# An antibody Fv against a Myxococcota SCP2 domain

The target was an SCP2 domain-containing protein from Myxococcota, possibly a single domain of it: MAETREFFEKYMPEKLVEKPNLVNEVKAVFRFDVTGAGIWVIDLKTPPGAVSEVVGDPPPADCVITVGKADWETVLDKPSYAMQLFMTGKLKASNIGLAMALQKILG

The starting binder was an antibody Fv with heavy (HC) and light (LC) chains: VH: EVQLVESGGGLVQPGGSLRLSCAASGFTFSDSAMTWVRQAPGKGLEWVSVIESDGSTYYADSVKGRFTISRHNSKNTLFLQMNSLRAEDTAVYYCARAVNKQILDVWGQGTTVTVSS VL: DIQMTQSPSSLSASVGDRVTITCRASQSIYGVVNWYQQKPGKAPKLLIFASSYLQTGAPSRFSGSGSGTDFTLTISSLQPEDFATYYCQQYGKKNPYTFGQGTKLEIK

This is the structural model for those sequences.
Amino acid sequence: MAETREFFEKYMPEKLVEKPNLVNEVKAVFRFDVTGAGIWVIDLKTPPGAVSEVVGDPPPADCVITVGKADWETVLDKPSYAMQLFMTGKLKASNIGLAMALQKILG
Amino acid sequence: EVQLVESGGGLVQPGGSLRLSCAASGFTFSDSAMTWVRQAPGKGLEWVSVIESDGSTYYADSVKGRFTISRHNSKNTLFLQMNSLRAEDTAVYYCARAVNKQILDVWGQGTTVTVSS
Amino acid sequence: DIQMTQSPSSLSASVGDRVTITCRASQSIYGVVNWYQQKPGKAPKLLIFASSYLQTGAPSRFSGSGSGTDFTLTISSLQPEDFATYYCQQYGKKNPYTFGQGTKLEIK
Repeated sequence: MAETREFFEKYMPEKLVEKPNLVNEVKAVFRFDVTGAGIWVIDLKTPPGAVSEVVGDPPPADCVITVGKADWETVLDKPSYAMQLFMTGKLKASNIGLAMALQKILG
Repeated sequence: EVQLVESGGGLVQPGGSLRLSCAASGFTFSDSAMTWVRQAPGKGLEWVSVIESDGSTYYADSVKGRFTISRHNSKNTLFLQMNSLRAEDTAVYYCARAVNKQILDVWGQGTTVTVSS
Repeated sequence: DIQMTQSPSSLSASVGDRVTITCRASQSIYGVVNWYQQKPGKAPKLLIFASSYLQTGAPSRFSGSGSGTDFTLTISSLQPEDFATYYCQQYGKKNPYTFGQGTKLEIK
């Protein structure tokens, strides 16, 4: 089963190395407020991209995603589940177009 | 069943005031953003105002300073206080639930406001 | 401000026809559009959300597509109950809800 911290600390940094054009494709900053786990920023606006854990006050982002840890880990296993969570309000996204763009390139 | 029922429309003179209500049922009202959208006779849809679940409010430029959106979460009721009414405010006023603030998934039947001297 | 322009503004078609309605954003957006159906004297109802997702209970003959500036609503085989006005809608931080001007679909 996918694990929240492993996604942000291993998978995403490795993905940025594997796909150096991600920043040019997306050109946006994402913040993930994962309730029960932590807050992370995925910066796909400033080359070469970066992932960092937020300590202290959360910074602004182009898209803020708010979701519970268990639901997020289900999305990591089954990305199609994200839209069901969005429509029920269990996953909040401040910009659904950016959220869908990120999901598409990570798939 | 999710339902939204507007009330409080009527005939009012220019410069007058009117308060619309929207009674909500079948969902957790306090968790949802709620909107008002209006439609002038024979015209398209025009957004009026939105109130988020945290109480934050936003208004179209055409109504800023004249209209006030509010909610009473314990009574599952959305309100629109309309002051300094003008003829161009004549419309059917719909309330709608906003999923993730972005998608208007359930609409009421509307209440008619006519501003005429 | 982003404007949404629908075309055509009105359309006559026969039962069984394939119908396509277009919505264009004035700027390229990361956006998606929602589509609403409104029958005379009735409230609008959500038909398509996030450009291509069919709302629960909506007929499968309706589909949506598009990205960037150009979005379409398609009815694969028009039925008598589909004669209505259709609106596209975009959500943005500066302009929370921007509707197209509508497309009226009439019986030929």

The site was largely hydrophobic, with target Val26, Met83, Phe86, Met87, Ile96, Leu98 and Met100 in helices, beside a loop carrying Leu91, Lys92 and Ala93. The HC approached it through CDR-H3, and the LC through CDR-L1, CDR-L2 and a neighboring framework residue.

Numbering runs sequentially along each chain, and residues without an HC or LC label belong to the target. All structures, and the effects of all mutations, were computed rather than measured. Each variant was built on and compared with the baseline, the best design up to that point.

## Variant 1

The first variant was LC Val32→Thr + LC Phe49→His + LC Tyr53→Thr + LC Tyr91→Asp. Framework residue LC Phe49 had rested against Met83 and Met87, and LC Tyr53 in CDR-L2 against Met83. LC Val32 in CDR-L1 had grazed Ile96, Gly97 and Met100, and LC Tyr91 in CDR-L3 had grazed Ser94.

Predicted binding was far weaker, and the Fv could not be placed reliably. Methionine sulfur interacts well with aromatic rings, so smaller, more polar side chains probably covered this patch poorly.

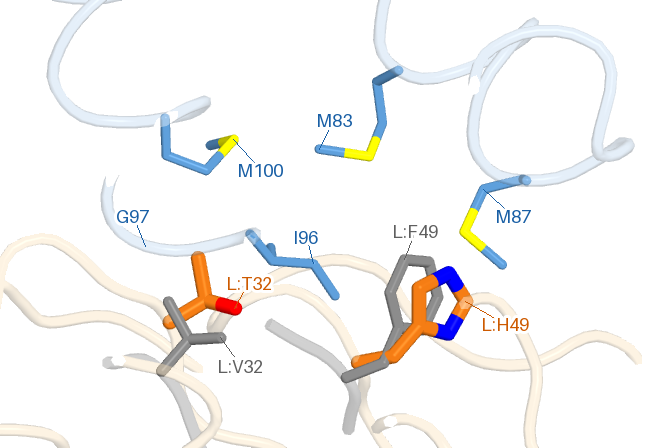
LC Val32→Thr + LC Phe49→His near Met83, Met87, Ile96 and Met100, with old side chains gray, new ones orange and target residues blue. Throughout, dashed lines are the polar contacts of just the one model drawn; only those that persist from model to model count as bonds in the text.

## Variant 2

HC Gln102→Val + HC Ile103→Tyr altered CDR-H3. The glutamine had hydrogen-bonded to the backbone of Ala93 and Ile96 and leaned on Ile96, while the isoleucine had nestled against Phe86 and Met87.

The calculation strongly disfavored the pair and gave no dependable binding geometry. Valine cannot make side-chain hydrogen bonds, and tyrosine may have been too bulky beside Phe86, but the two effects could not be separated.

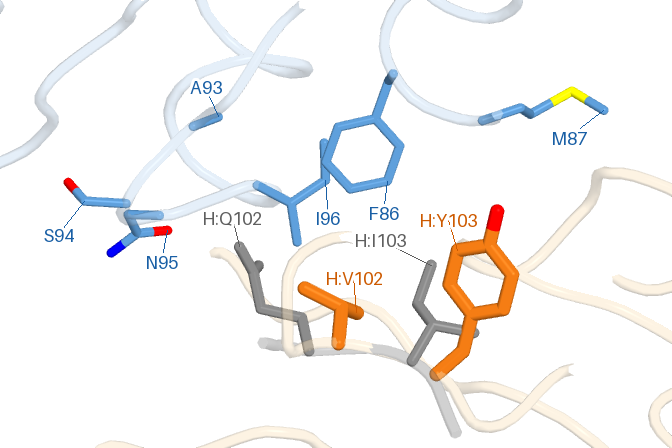
HC Gln102→Val + HC Ile103→Tyr with Phe86, Met87, Ala93 and Ile96.

## Variant 3

HC Asn100→Lys + HC Gln102→Leu replaced two CDR-H3 amides. HC Asn100 had lain against Phe86 and hydrogen-bonded to the backbone of Phe86, Leu91 and Ala93. HC Gln102 had bonded to the backbone of Ala93 and Ile96.

These mutations were predicted to destabilize the complex severely, leaving its arrangement uncertain. An amide both donates and accepts hydrogen bonds, which suits exposed backbone. Lysine only donates and leucine does neither, so that network was probably disrupted.

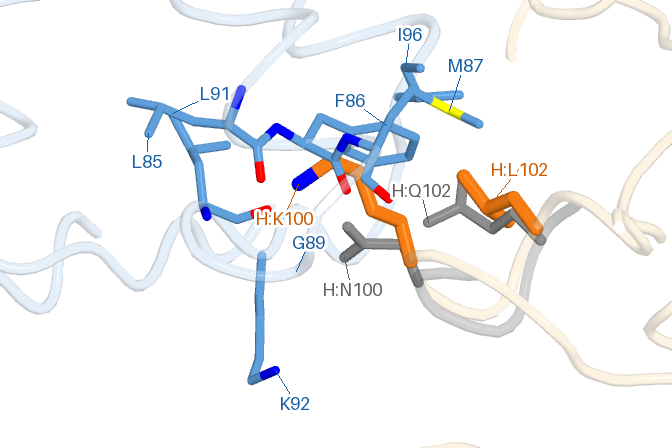
HC Asn100→Lys + HC Gln102→Leu, laid onto the baseline pose, with Phe86, Leu91, Lys92 and Ile96.

## Variant 4

Next came HC Val99→Tyr + HC Asn100→Ile + HC Ile103→Tyr + LC Tyr30→Ser. In CDR-H3, HC Val99 had touched Met87, HC Asn100 had bonded to target backbone, and HC Ile103 had met Phe86 and Met87. LC Tyr30 in CDR-L1 had bonded to the Val26 backbone and rested on Leu98.

The set was computed to be highly unfavorable, with no trustworthy complex. Two new rings may have crowded Met87, while isoleucine lacked the amide and serine lacked tyrosine's reach.

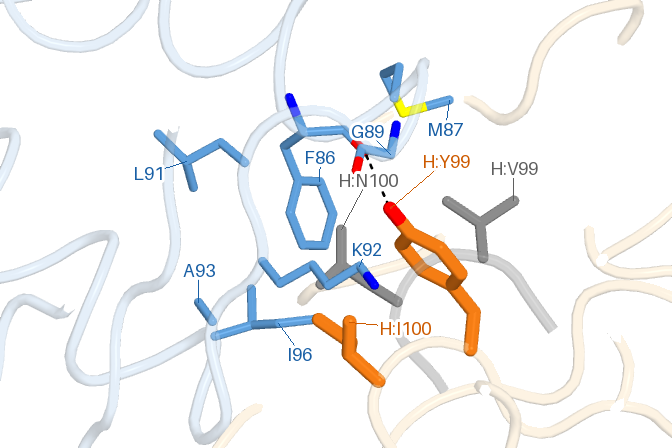
HC Asn100→Ile + HC Val99→Tyr with Phe86, Met87, Leu91 and Ala93.

## Variant 5

HC Ile103→Glu + LC Tyr53→Leu changed two hydrophobic contacts, the first with Phe86 and Met87 and the second with Met83.

Predicted binding fell sharply, and the Fv's position became unclear. Burying a carboxylate against nonpolar side chains is costly, which made glutamate a plausible cause, though losing the LC ring may also have mattered.

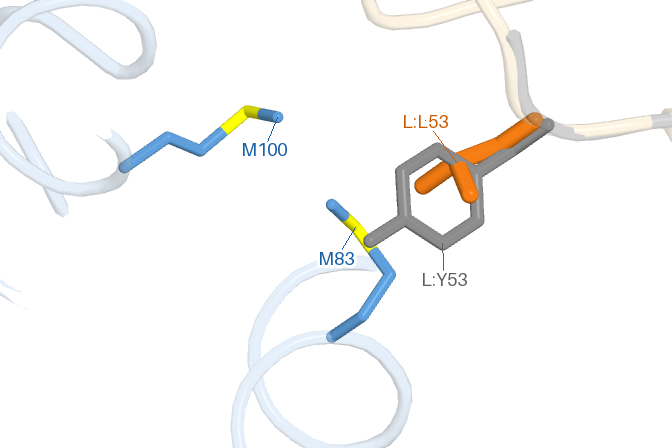
LC Tyr53→Leu, superposed on the baseline pose, with Met83 and Met100.

## Variant 6

HC Ala33→Val + LC Gln55→His lay at the periphery. The alanine, in CDR-H1, had made no consistent contact, and the glutamine, in CDR-L2, had only brushed Met87.

The pair was predicted to strengthen binding and became the baseline. HC Val33 stayed clear of the target, and LC His55 still just brushed Met87. Elsewhere, HC Ile103 gained contact with Ile96, while HC Gln102 lost its hydrogen bond to that residue. The benefit may have been indirect, through a shift of CDR-H3, and neither mutation could be credited alone.

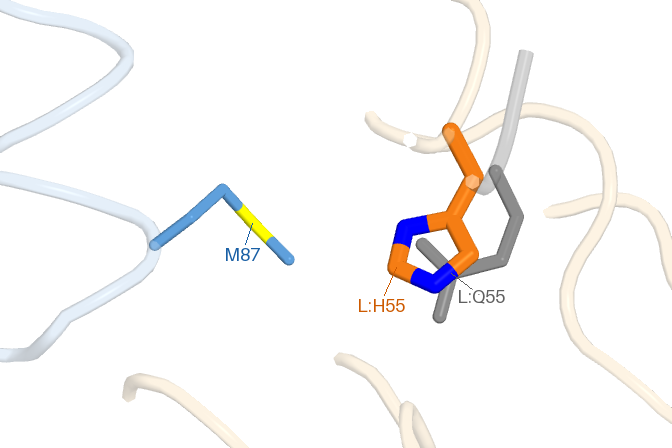
LC Gln55→His beside Met87.

## Variant 7

HC Val99→Leu + HC Ile103→Leu kept both positions aliphatic. The valine had touched Met87, and the isoleucine Phe86, Met87 and Ile96.

The change was computed to be very unfavorable. HC Leu99 still met Met87, and HC Gln102 regained its bond to Ile96, but HC Leu103 retained only Phe86. Leucine branches one carbon farther from the backbone than valine or isoleucine, so shape probably mattered here as well as hydrophobicity.

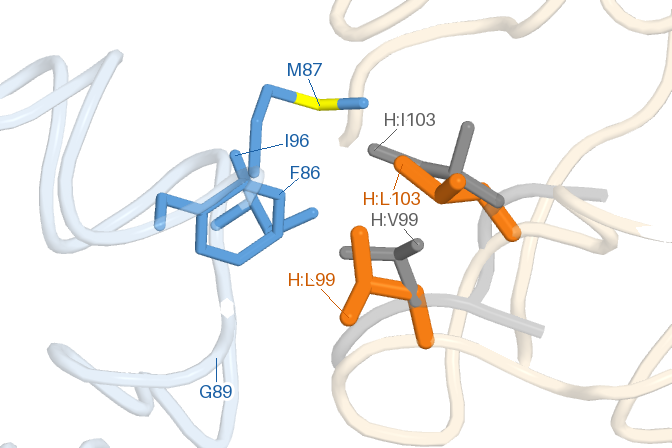
HC Ile103→Leu + HC Val99→Leu with Phe86, Met87 and Ile96.

## Variant 8

This variant carried HC Thr57→Ile + HC Gln102→Leu + HC Ile103→Leu + LC Lys94→Glu. The threonine (CDR-H2) and lysine (CDR-L3) had no lasting target contacts. HC Gln102 had bonded to Ala93 and touched Ile96, and HC Ile103 had met Phe86, Met87 and Ile96.

The calculation heavily disfavored it and produced no credible docking. The adjacent leucines were the likelier cause, since they replaced residues that contacted the target directly.

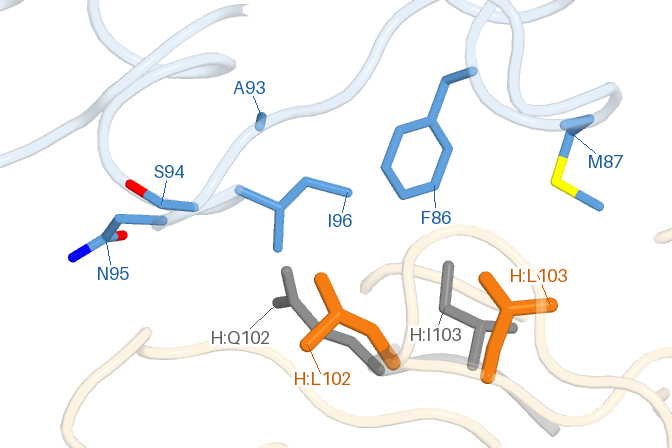
HC Gln102→Leu + HC Ile103→Leu with Phe86, Met87, Ala93 and Ile96.

## Variant 9

HC Gln102→Thr + HC Ile103→Val + LC Lys93→His + LC Pro96→Phe altered both third CDRs. HC Gln102 had engaged Ala93 and Ile96, and HC Ile103 had engaged Phe86, Met87 and Ile96. Neither LC residue had touched the target consistently.

This combination was predicted to stabilize the complex and was carried forward as the baseline. HC Thr102 only skimmed Phe86, HC Val103 kept Phe86 and Met87, and the new LC residues stayed off the target. LC Tyr30 lost a nonpolar contact with Val26.

These contacts did not explain the gain, although short, β-branched residues may have helped CDR-H3 settle. The glutamine's hydrogen bond was evidently dispensable in this setting.

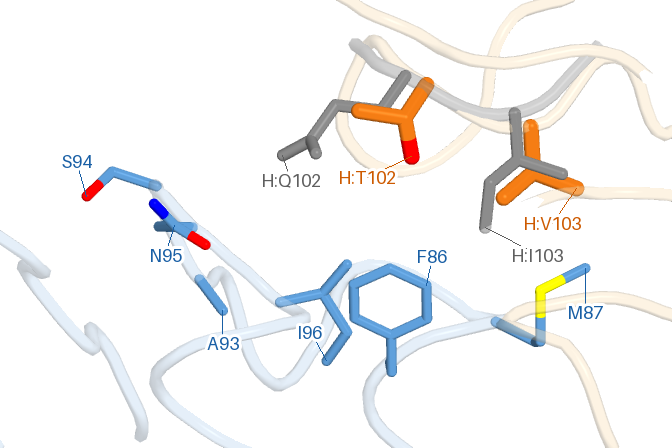
HC Ile103→Val + HC Gln102→Thr with Phe86, Met87, Ala93 and Ile96.

## Variant 10

In HC Lys101→Asn + HC Val103→Leu + LC Lys94→Arg + LC Asn95→Ser, all within the third CDRs, only the valine had been in regular contact, with Phe86 and Met87.

Predicted binding was much weaker. HC Leu103 kept both partners and the other three remained uninvolved, so the contacts offered no explanation. Every variant with leucine at HC 103 had fared poorly, hinting at a shape mismatch, but none had tested it alone.

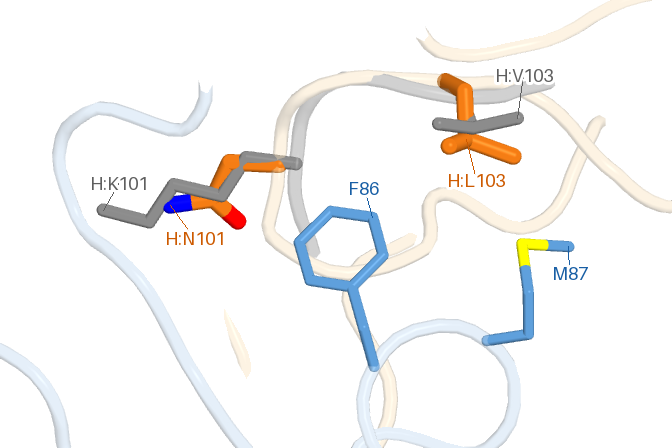
HC Val103→Leu + HC Lys101→Asn with Phe86 and Met87.

## Variant 11

HC Asp105→Ser + LC Val32→Phe + LC Phe49→Trp + LC Tyr53→Ile surrounded the methionines. HC Asp105 in CDR-H3 had grazed Met87, and LC Val32 had grazed Ile96, Gly97 and Met100. LC Phe49 had covered Met83 and Met87, and LC Tyr53 by now reached both Met83 and Met100.

The mutations were predicted to weaken binding greatly, and no convincing complex emerged. Larger rings at LC 32 and 49 may have overfilled the interface, while isoleucine lacked tyrosine's flat face.

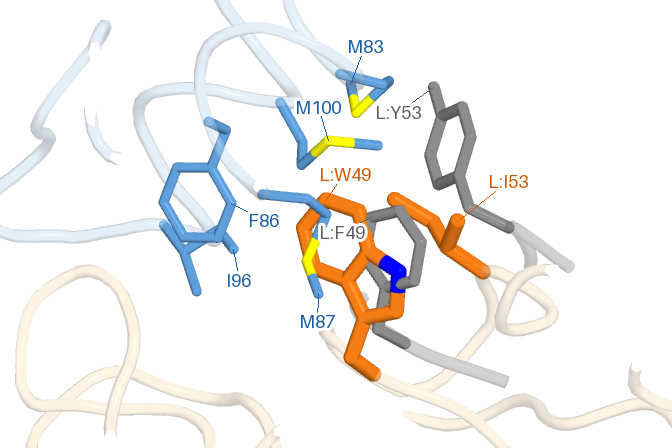
LC Phe49→Trp + LC Tyr53→Ile with Met83, Phe86, Met87 and Met100.

## Variant 12

LC Phe49→Leu + LC Tyr53→Leu exchanged the two rings lying over Met83, Met87 and Met100 for aliphatic side chains.

The swap was computed to be strongly unfavorable, with the Fv's placement unresolved. Because leucine is also hydrophobic, this suggested that the methionines needed the breadth or aromatic character of at least one ring.

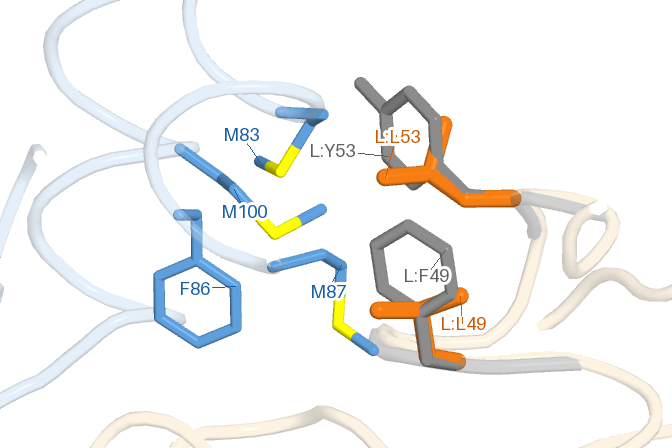
LC Phe49→Leu + LC Tyr53→Leu, overlaid on the baseline pose, with Met83, Met87 and Met100.

## Variant 13

HC Asn100→Ser + LC Val32→Tyr shortened the residue bonded to the backbone of Phe86, Leu91 and Ala93, and enlarged one that had lightly touched Ile96, Gly97 and Met100.

The predicted complex was greatly destabilized and its geometry unreliable. Serine was probably too short to bridge the same backbone groups, and tyrosine may have lacked room.

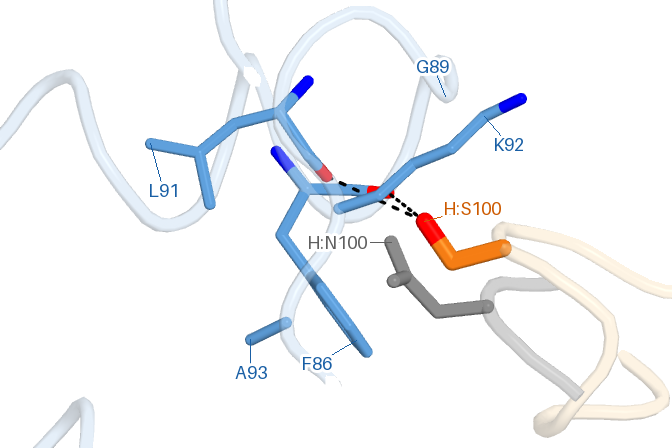
HC Asn100→Ser with Phe86, Leu91, Lys92 and Ala93.

## Variant 14

HC Asn100→Gln + HC Thr102→Gln + LC His55→Gln + LC Phe96→Ala introduced three glutamines and an alanine. HC Asn100 had made its backbone bonds, HC Thr102 had skimmed Phe86, LC His55 had brushed Met87, and LC Phe96 had stayed off the target.

The calculation disfavored this variant. HC Gln100 preserved the hydrogen bonds and added contact with Lys92, and HC Gln102 bonded to Ala93 and Ile96. The LC contacts were unchanged, but HC Val103 lost Met87. The added hydrogen bonds apparently did not compensate for looser hydrophobic packing or for changes within the Fv.

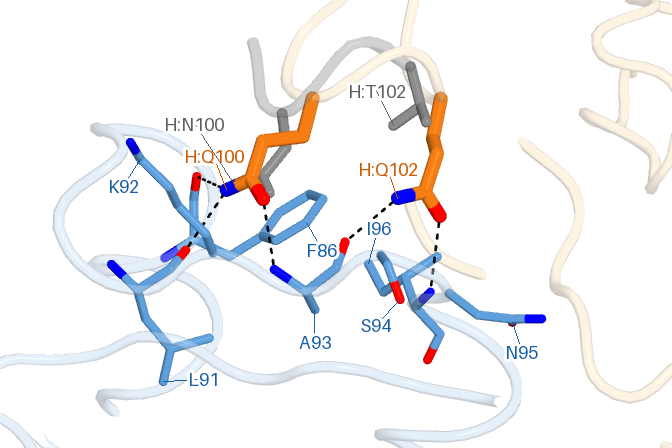
HC Asn100→Gln + HC Thr102→Gln with Phe86, Leu91, Lys92, Ala93 and Ile96.

## Variant 15

HC Asn100→Gly + HC Asp105→Gln + LC Phe49→Leu + LC Tyr53→Ala involved the backbone-binding amide, a marginal Met87 contact and both rings over the methionines.

Predicted binding weakened drastically, and no well-defined complex formed. Glycine has no side chain to bond with and neither LC replacement was aromatic, so both parts of the interface probably suffered.

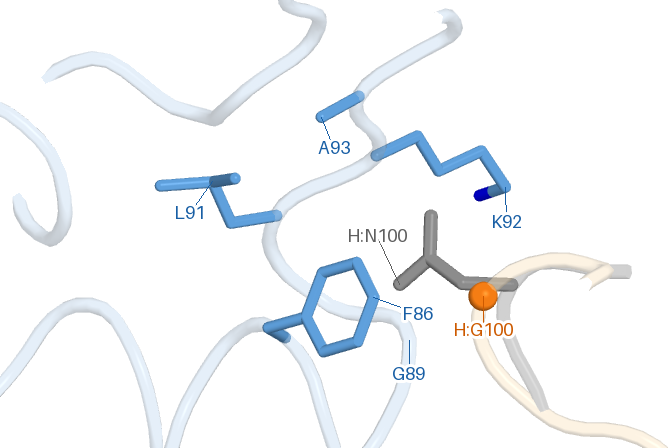
HC Asn100→Gly, set onto the baseline pose, with Phe86, Leu91, Lys92 and Ala93.

## Variant 16

HC Asn100→Gln + HC Val103→Ile added one carbon to each side chain. The asparagine had bonded to Phe86, Leu91 and Ala93, and the valine had rested against Phe86 and Met87.

The pair was strongly disfavored by the calculation. HC Gln100 kept its hydrogen bonds, but HC Ile103 touched only Phe86, and LC Tyr30 lost its bond to Val26. Isoleucine had reached Met87 in earlier baselines, and both HC Gln100 variants lost that contact, so the longer amide may have displaced the loop.

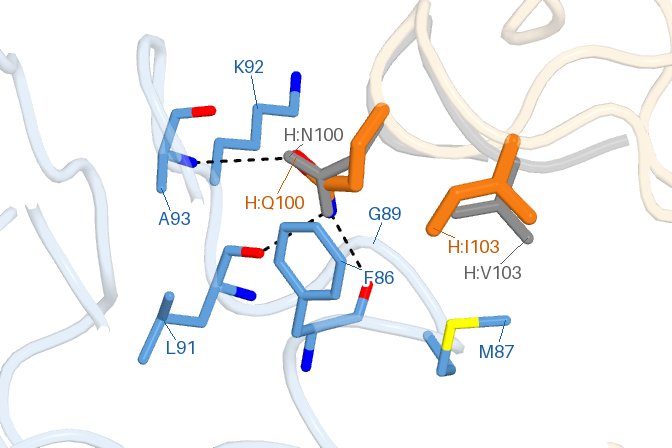
HC Asn100→Gln + HC Val103→Ile with Phe86, Met87, Leu91 and Ala93.

## The final design

Variant 9 was the best overall, with a confidently modelled interface and much stronger predicted binding than the start. It carried HC Ala33→Val + HC Gln102→Thr + HC Ile103→Val + LC Gln55→His + LC Lys93→His + LC Pro96→Phe.

Its sequence was: VH: EVQLVESGGGLVQPGGSLRLSCAASGFTFSDSVMTWVRQAPGKGLEWVSVIESDGSTYYADSVKGRFTISRHNSKNTLFLQMNSLRAEDTAVYYCARAVNKTVLDVWGQGTTVTVSS VL: DIQMTQSPSSLSASVGDRVTITCRASQSIYGVVNWYQQKPGKAPKLLIFASSYLHTGAPSRFSGSGSGTDFTLTISSLQPEDFATYYCQQYGHKNFYTFGQGTKLEIK

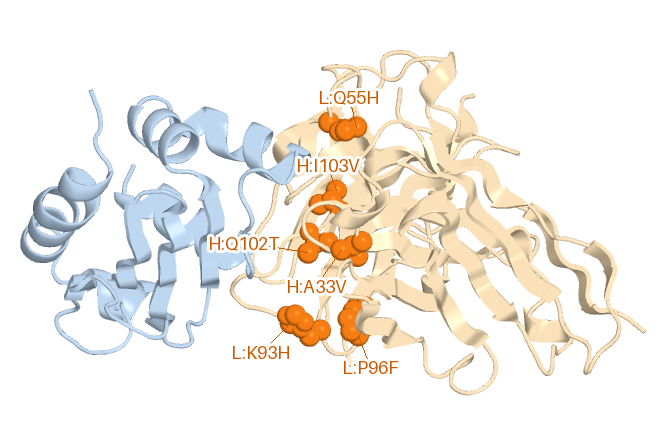
The whole final complex, with the target pale blue, the binder pale orange and side chains that differ from the start as orange spheres.

## What this target wants from a binder

Mutations always came in groups, so preferences at single positions remain inferences. In CDR-H3, the predictions favored asparagine at HC 100, a short amide bonding to the backbone of Phe86, Leu91 and Ala93. They also favored compact, β-branched hydrophobic residues around it, with HC Val99 against Met87 and HC Val103 against Phe86 and Met87. HC 102 accommodated threonine without any hydrogen bond to the target.

On the LC, they favored aromatic cover for the methionines, with LC Phe49 over Met83 and Met87, and LC Tyr53 over Met83 and Met100. Small LC Ala50 also sat against Met100. LC Tyr30 held the other edge, bonding to the backbone of Glu25 and Val26 and lying against Gly97, Leu98 and Ala101.

The predictions argued against replacing HC Asn100, even with glutamine, and against leucine, tyrosine or glutamate at HC 103. They likewise disfavored variants that put rings at LC 32 or exchanged the aromatic pair at LC 49 and 53.